# Mutating a minibinder against a NusB/RsmB/TIM44 domain-containing protein

The target is a NusB/RsmB/TIM44 domain-containing protein from an Alphaproteobacteria bacterium.

Target sequence: MSKGSQKARNTSARLVAAQCVYDMIITGHSAQEALEAYREHRMDKPLEGVEYVPADFTLLSKIVRGVAERRTDLVDMVQGALDKRTGQSEPEALLRAILLCGAYEMLAHLDTDAPLLIAEYKAVTEAFFDEAEAKLVHAVLDRLNKSLRG

Starting binder: MSLEEILELAKKYAKKGDLKSLKNILKYLEKLIKEVKDEETIDKILYIFFFAADLYQYIVNKKNQ

Computed backbone of the complex, before any changes:
């Protein structure tokens, strides 16, 4: 019945938020379309012998809709933080999605500690990438923490 | 290998706790997403990609508890 603690559900929400934003970037789906696809097809599908934790849908929805609503501003903020790094081309779409979600929470979820957000989005990054990308996410979100939260 | 076969492999590796193989599946699917242009096919690959990522994170979280 229970699929995990609130902490685990929040961690899953951040992973799924990055996936939804990635879907929006590469396919052009709306936030609602991406969220509905998760809710209808993935959220409550346990596997025999393997259990997984469904995302906290409230947190998931806040992040995905928040990124969609503020997309231009968040893209500018992430790009500004990236421009301080030498020789960097634009990150691939999935890494951009992770950074947008992290930037949104840094900006809007002020009750959530910045070190927790950084750790959470590094963990999301590690599902898809290696150490270099996790270090990039850490550096970008730390820069946004200093500029947005002081 | 069909998308259905990839999904079953992801489930198999998740049951074994084989994070390395599961991550290799994730990297392969992301590369495939970049190469495919058909919208319906992209949607199918995305479903499997995201499902495998959910399995990956579950195992990581379980190992850290």
């Amino acid at each position: 019945m229970s699929k995990g603690s609130q902490k685990a559900r929040n961690t899953s929400a951040r992973l799924v938020a990055a996936q939804c934003v990635y879907d929006m970037i590469i396919t052009g789906h709306s936030a609602q379309e991406a969220l509905e696809a998760y809710r209808e097809h993935r959220m409550d599908k346990p596997l025999e012998g393997v259990e997984y934790v469904p995302a906290d849908f409230t947190l998931l929805s806040k992040i995905v809709r928040g990124v969609a609503e503020r997309r231009t501003d968040l893209v500018d903020m992430v790009q500004g933080a990236l421009d301080k790094r030498t020789g960097q081309s634009e990150p691939e779409a999935l890494l951009r999605a992770i950074l947008l979600c992290g930037a949104y929470e840094m900006l809007a979820h002020l009750d959530t500690d910045a070190p927790l957000l950084i750790a959470e989005y590094k963990a999301v990054t590690e599902a898809f990438f290696d150490e270099a990308e996790a270090k990039l996410v850490h550096a970008v979100l730390d820069r946004l923490n200093k500029s947005l939260r002081g | 290998m069909s998308l259905e076969e990839i999904l079953e492999l992801a489930k198999k590796y998740a049951k074994k706790g084989d994070l390395k193989s599961l991550k290799n599946i994730l990297k392969y699917l992301e590369k495939l997403i970049k190469e495919v242009k058909d919208e319906e096919t992209i949607d199918k690959i995305l479903y499997i990609f995201f499902f495998a990522a959910d399995l990956y994170q579950y195992i990581v979280n379980k190992k850290n508890q």

Every structure and outcome here is a computed prediction, with no binding measurement behind it.

## Round 1: F50Y/Y58L

What happens when two aromatic residues in the binder's third helix change together?

Result: Predicted binding is much weaker, and the starting design remains the parent sequence. Binder F50 lies against target Q19, Y22, D23 and R42, while binder Y58 covers the target's V50–V53 loop. The mutant has no reliable pose, and neither mutation can be blamed individually.

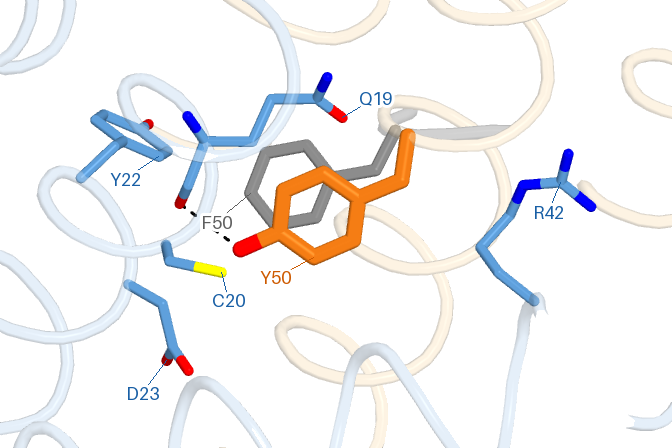
F50Y near target Q19, Y22, D23 and R42, with the old side chain gray, the new one orange and target residues blue. Only one of the repeated predictions is pictured each time, with dashes for its possible hydrogen bonds; a bond that most other predictions lack is treated as absent in the text.

## Round 2: Y47A

How does the third helix fare with a methyl group in place of a ring?

Result: Y47A is expected to help, and it joins the parent sequence. The tyrosine touches target H41 and R42, whereas alanine keeps only H41. Across the interface, binder K23, L26 and E30 gain target A127, F128 and Y22, respectively, although a few other contacts lapse. Removing bulk may let the binder settle differently.

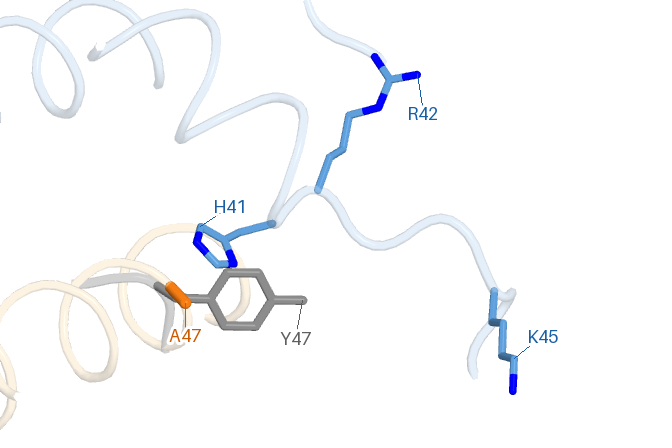
Y47A beside target H41, R42 and K45.

## Round 3: I33F

What does an aromatic ring do at this position in the second helix?

Result: Predicted binding becomes much weaker. Binder I33 rests on target Y22, but phenylalanine meets target I26 instead, and binder L46 loses both of those partners. The larger ring seems to displace a neighbor from a shared hydrophobic patch.

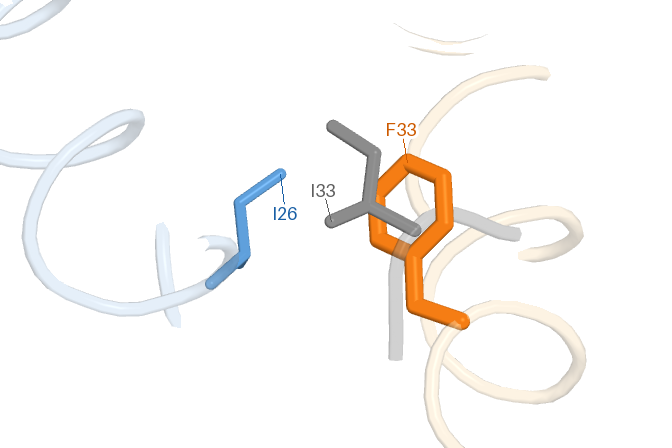
I33F near target I26, with the old binder laid onto the new pose.

## Round 4: A47L

How does leucine compare with the newly installed alanine?

Result: A47L is expected to hurt considerably. Like the original tyrosine, it reaches target R42 as well as H41. Meanwhile, binder K23 loses target A127 and its salt bridge to D130. Added bulk here plausibly shifts the binder at the expense of distant contacts.

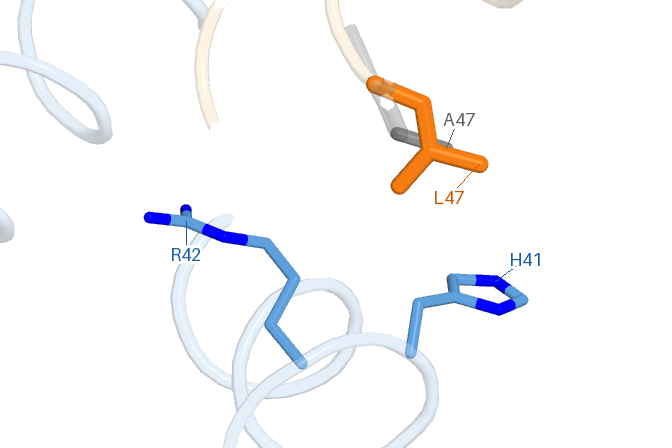
A47L with target H41 and R42.

## Round 5: K27A/K34R/F49I/F51I

What follows from changing two lysines in the second helix and two phenylalanines in the third?

Result: Together they make predicted binding much weaker. K27A removes a salt bridge to target D130, while K34R preserves one to target E92. F49I gives up target Y22 and a backbone hydrogen bond to Q19, and F51I picks up target M43. The losses could explain the decline, but none is tested alone.

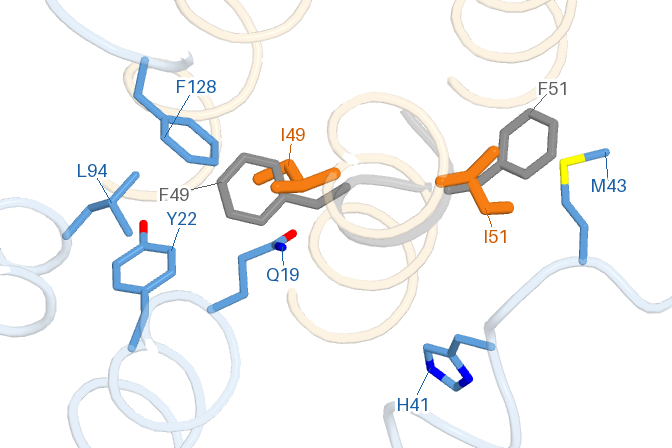
F49I and F51I among target Q19, Y22, M43 and F128.

## Round 6: E30K

What does reversing a charge in the second helix do?

Result: The reversal is expected to hurt. Binder E30 touches target Y22 and L94, close to the like-charged E92. Lysine forms a salt bridge with E92 and a hydrogen bond to the target F128 backbone. However, it leaves Y22, and binder F49 loses its hydrogen bond to target Q19. An attractive charge pair apparently does not offset these changes.

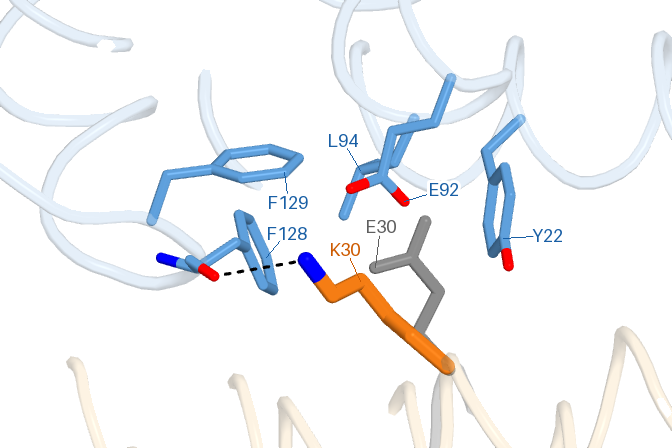
E30K near target Y22, E92, L94 and F128.

## Round 7: K11I/L26I/I33Y/F50G

How does the binder respond to mutations in all three helices?

Result: Binding is predicted to be far weaker, with no dependable pose. In the parent sequence, K11 meets target L47, L26 meets F128, and I33 meets Y22. Glycine removes the binder F50 ring from target Q19, C20 and Y38 and tends to destabilize helices, making it a plausible but unproven culprit.

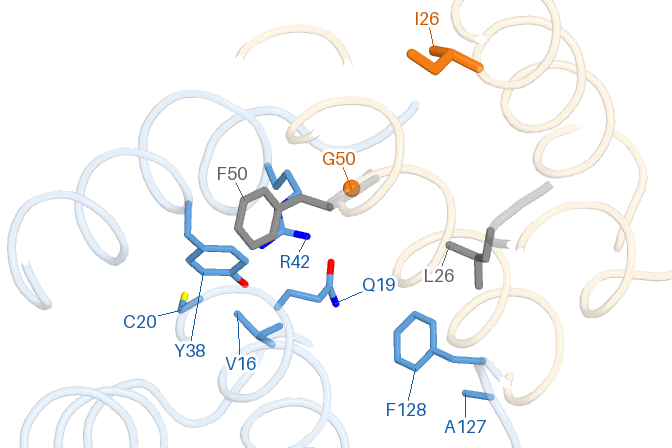
F50G and L26I with target Q19, C20, Y38 and F128.

## Round 8: A47N

What about a polar side chain at binder position 47?

Result: Predicted binding is again much weaker. Asparagine fails to keep alanine's contact with target H41 and finds no stable replacement. Tyrosine, leucine and asparagine all trail alanine, suggesting that small size matters here. Asparagine's poor helix propensity may add to its cost.

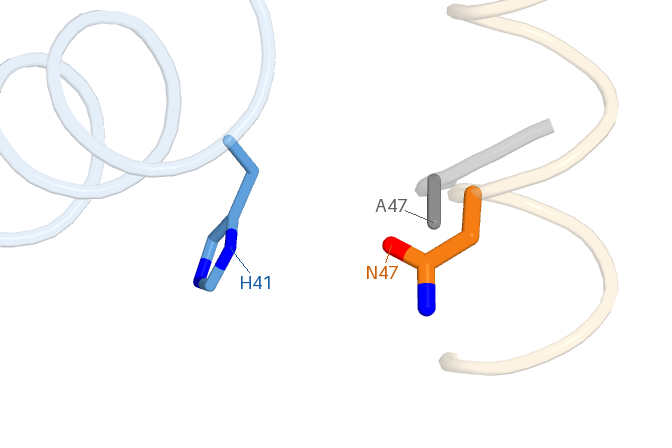
A47N beside target H41.

## Round 9: E30I/L46W/A53M/Y56R

What happens when a second-helix glutamate becomes hydrophobic and three third-helix residues change with it?

Result: The set is expected to hurt greatly, and no trustworthy pose emerges. Binder E30 and L46 normally share target Y22, while binder A53 and Y56 lie on target F128 and A127. Tryptophan and methionine may crowd these sites, though the individual effects are unknown.

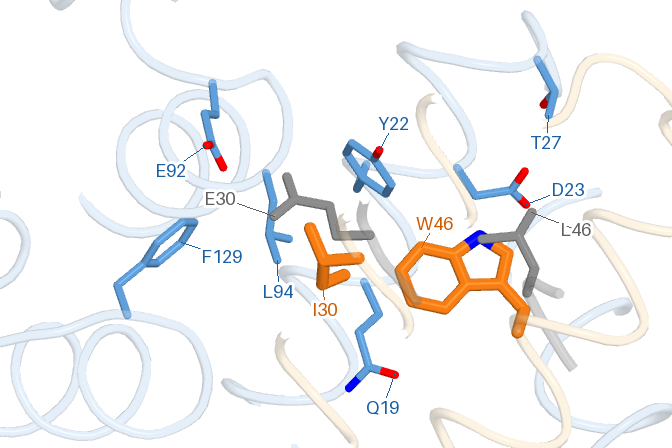
L46W and E30I near target Y22, D23, E92 and L94.

## Round 10: K23L/N61P

What comes of leucine in the second helix and proline near the binder's end?

Result: Predicted binding is far weaker, and the pose is uncertain. Binder K23 hydrogen-bonds to the backbone of target E126 and F129 and forms a salt bridge with D130. A leucine side chain can do neither. Proline may also distort the helix where binder N61 touches target V53, so either mutation could be responsible.

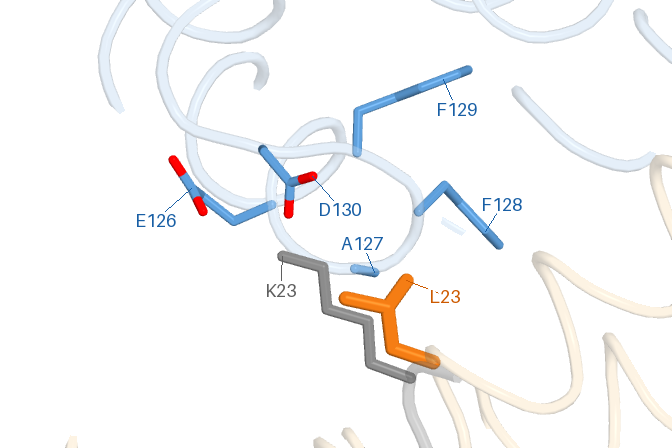
K23L near target E126, F129 and D130, with the variant laid onto the earlier design's pose.

## Round 11: K27E/F50L

How does a charge reversal combine with a ring-to-leucine swap?

Result: This pair is expected to hurt badly and yields no convincing pose. K27E puts an acid where lysine pairs with target D130, inviting repulsion. F50L offers less surface to target Q19, C20 and Y38. The two possible costs cannot be separated.

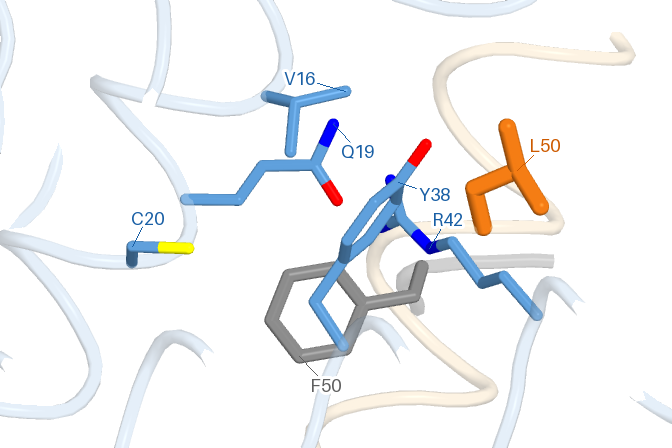
F50L with target Q19, C20 and Y38.

## Round 12: Y58V

What does valine do late in the third helix?

Result: It makes predicted binding weaker. Valine retains tyrosine's contacts with target V50 and E51 and adds Y52, but binder N61 loses target V53. A broad ring may cover this loop better than a short branched side chain, which would also fit round 1.

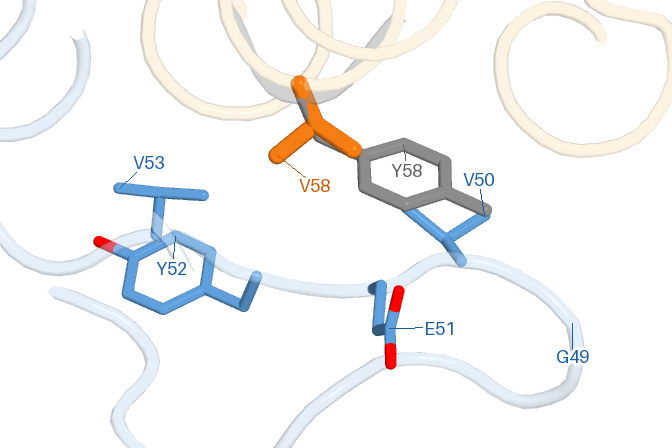
Y58V against the target's G49–V53 loop.

## Round 13: L26F

How does phenylalanine compare with leucine in the second helix?

Result: L26F is expected to hurt. The ring adds target A127 to leucine's contact with F128, but binder E30 loses target Y22 and L94, and binder L46 loses target I26. As in round 3, enlarging this helix's contact face seems to disturb nearby packing.

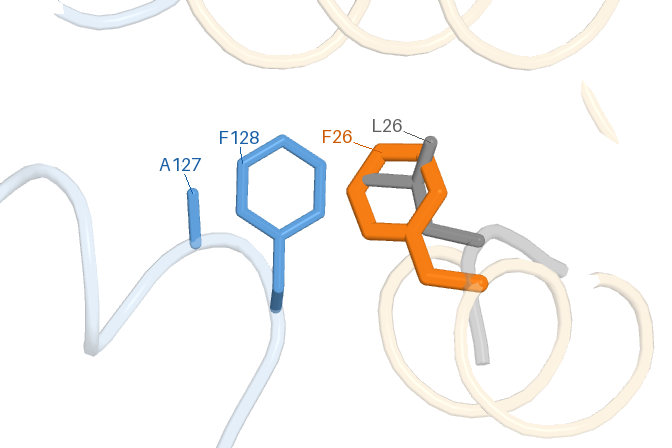
L26F with target A127 and F128.

## Round 14: L55Y

What about the same kind of enlargement in the third helix?

Result: Much weaker binding is predicted. Binder L55 only grazes target L47 and V50, and the tyrosine mutant has no reliable pose. There may be little room for a ring, but the contacts do not establish the cause.

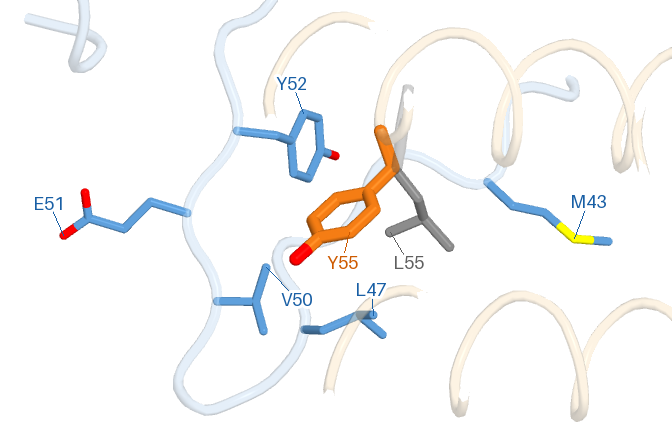
L55Y near target M43, L47 and V50.

## Round 15: I33E/F49A

What happens when one hydrophobic residue becomes acidic and another shrinks?

Result: The combination is expected to hurt severely and leaves the pose unresolved. Binder I33 and F49 both cover target Y22, and F49 also reaches target Q19 and F128. Stripping nonpolar surface from both probably undermines this patch.

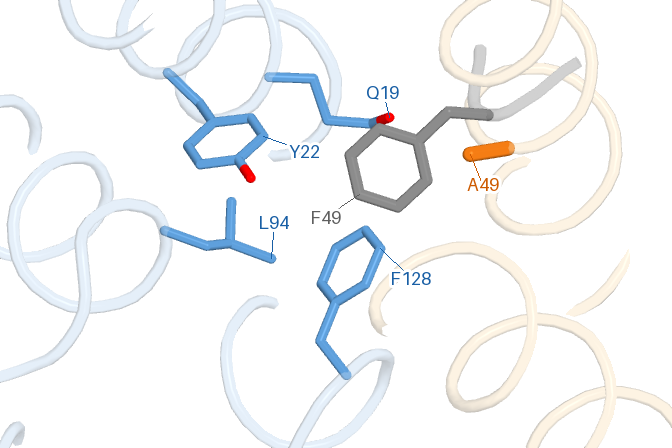
F49A among target Q19, Y22, L94 and F128.

## Round 16: E30V/F50Y

How does F50Y fare with a different companion mutation?

Result: Predicted binding is much stronger, and both mutations enter the parent sequence. Binder Y50 keeps the ring's contacts with target Q19, C20 and Y38, adds A37, and hydrogen-bonds to target D23. Binder V30 only brushes target Y22, E92 and L94, but removes the negative charge beside E92. Either change could contribute. Round 1's loss therefore need not have come from F50Y.

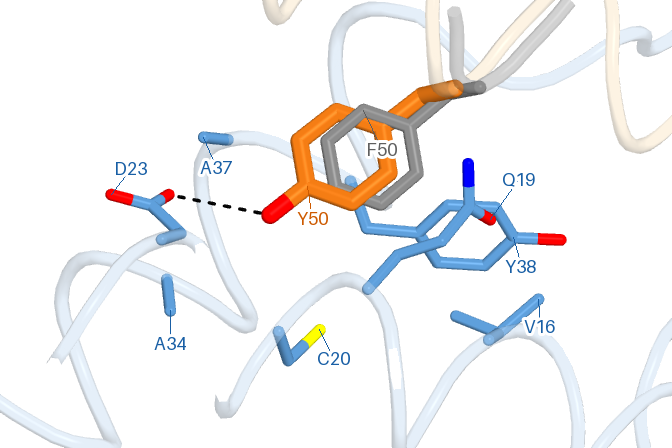
F50Y with target Q19, C20, D23, A37 and Y38.

## Round 17: D54E/Y56R

What do a longer acid and an arginine bring to the third helix?

Result: They are expected to hurt substantially. Binder E54 keeps aspartate's hydrogen bond to target Y38 and trades contacts with M43 for a salt bridge to R42. Binder R56 touches target A127, as tyrosine does. Binder Y50 loses its hydrogen bond to target D23, and binder F49 loses its bond to Q19, which may account for the drop.

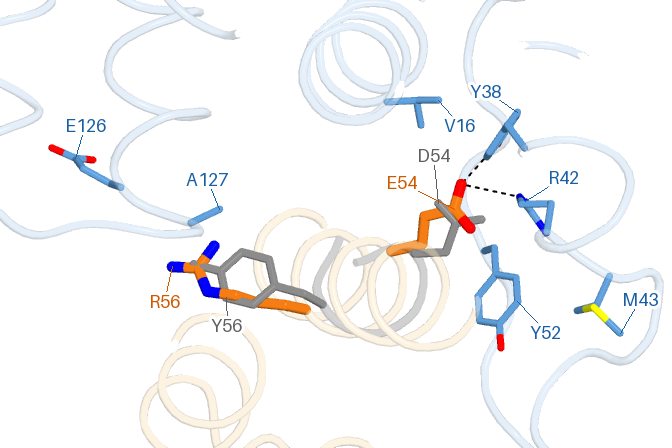
D54E and Y56R near target Y38, R42, M43 and A127.

## Round 18: K34N/F49L/L55S/Y56R

What happens when Y56R accompanies three smaller side chains?

Result: Predicted binding is stronger, and all four pass into the parent sequence. Binder N34, like the lysine, barely reaches target E92. Binder L49 touches target Q19, Y22 and F128 more lightly than phenylalanine, and binder R56 retains target A127. Binder S55 leaves target M43 and skims V50 and E51.

Binder A14 and K15 now meet target V50, and K15 hydrogen-bonds to the target E48 backbone. Reduced bulk may let the first helix approach this loop, though no single mutation earns the credit.

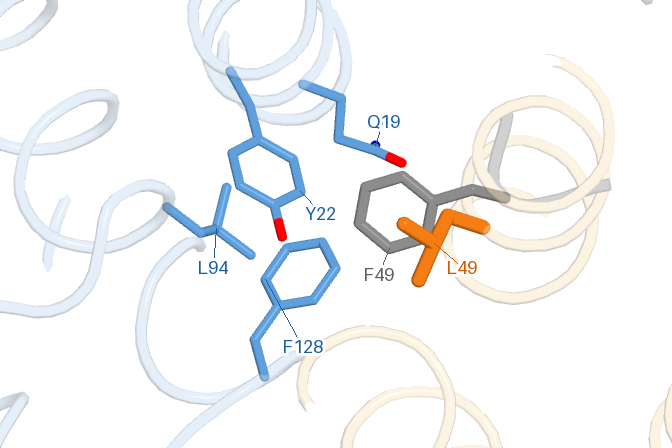
F49L with target Q19, Y22, L94 and F128.

## Round 19: D54E

What does D54E do by itself?

Result: Predicted binding is essentially unchanged, so the parent sequence keeps aspartate. Both acids hydrogen-bond to target Y38 and pair with R42, and glutamate's added packing on target V16 and Y38 brings no clear gain. With R56 already present, this suggests that round 17's loss depends on the surrounding sequence.

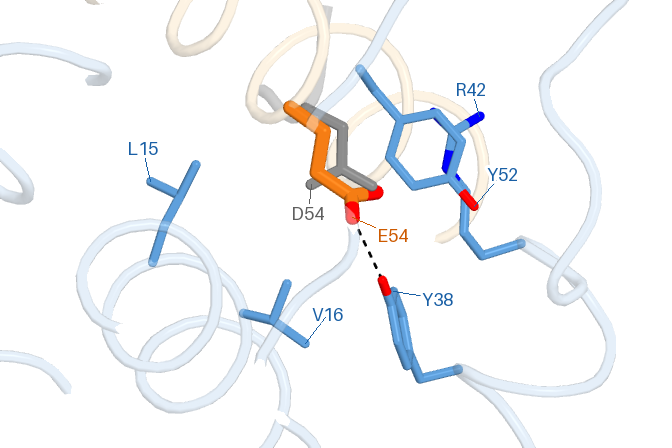
D54E near target V16, Y38 and R42.

## What this target wants from a binder

The best design comes from round 18 and carries E30V/K34N/Y47A/F49L/F50Y/L55S/Y56R. Its interface is confidently modelled, and its predicted binding is much stronger than that of the starting design.

Final binder: MSLEEILELAKKYAKKGDLKSLKNILKYLVKLINEVKDEETIDKILAILYFAADSRQYIVNKKNQ

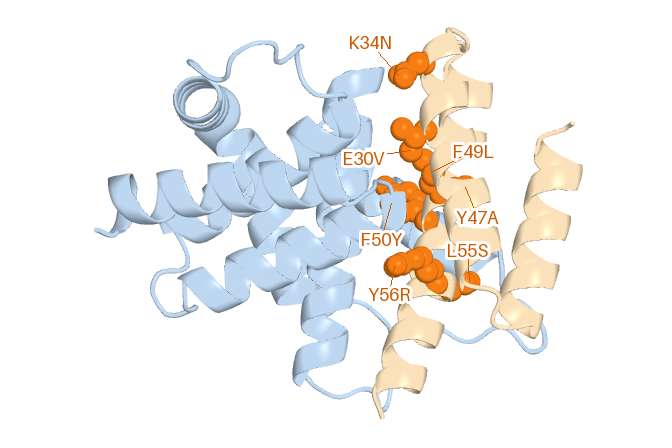
The final complex, with the target pale blue, the binder pale orange and side chains that differ from the start as orange spheres.

The predictions favor aromatic residues at binder position 50, against target Q19, C20 and Y38, and at position 58, against the loop around target E51 and Y52. They favor moderate aliphatic side chains at binder positions 26, 33 and 46 for target F128, Y22 and I26, along with alanine at binder position 47.

The favored design keeps binder K23 and K27 facing target D130, and an acid at binder position 54 for target Y38 and R42. It also has an uncharged residue at binder position 30 and smaller side chains at 49 and 55, although these choices are supported only in combination.

The predictions argue against rings at binder positions 26, 33 and 55, larger side chains at 47, lysine at 30 and valine at 58. On this surface, a new contact is often accompanied by losses elsewhere, so each mutation needs to be judged across the whole interface.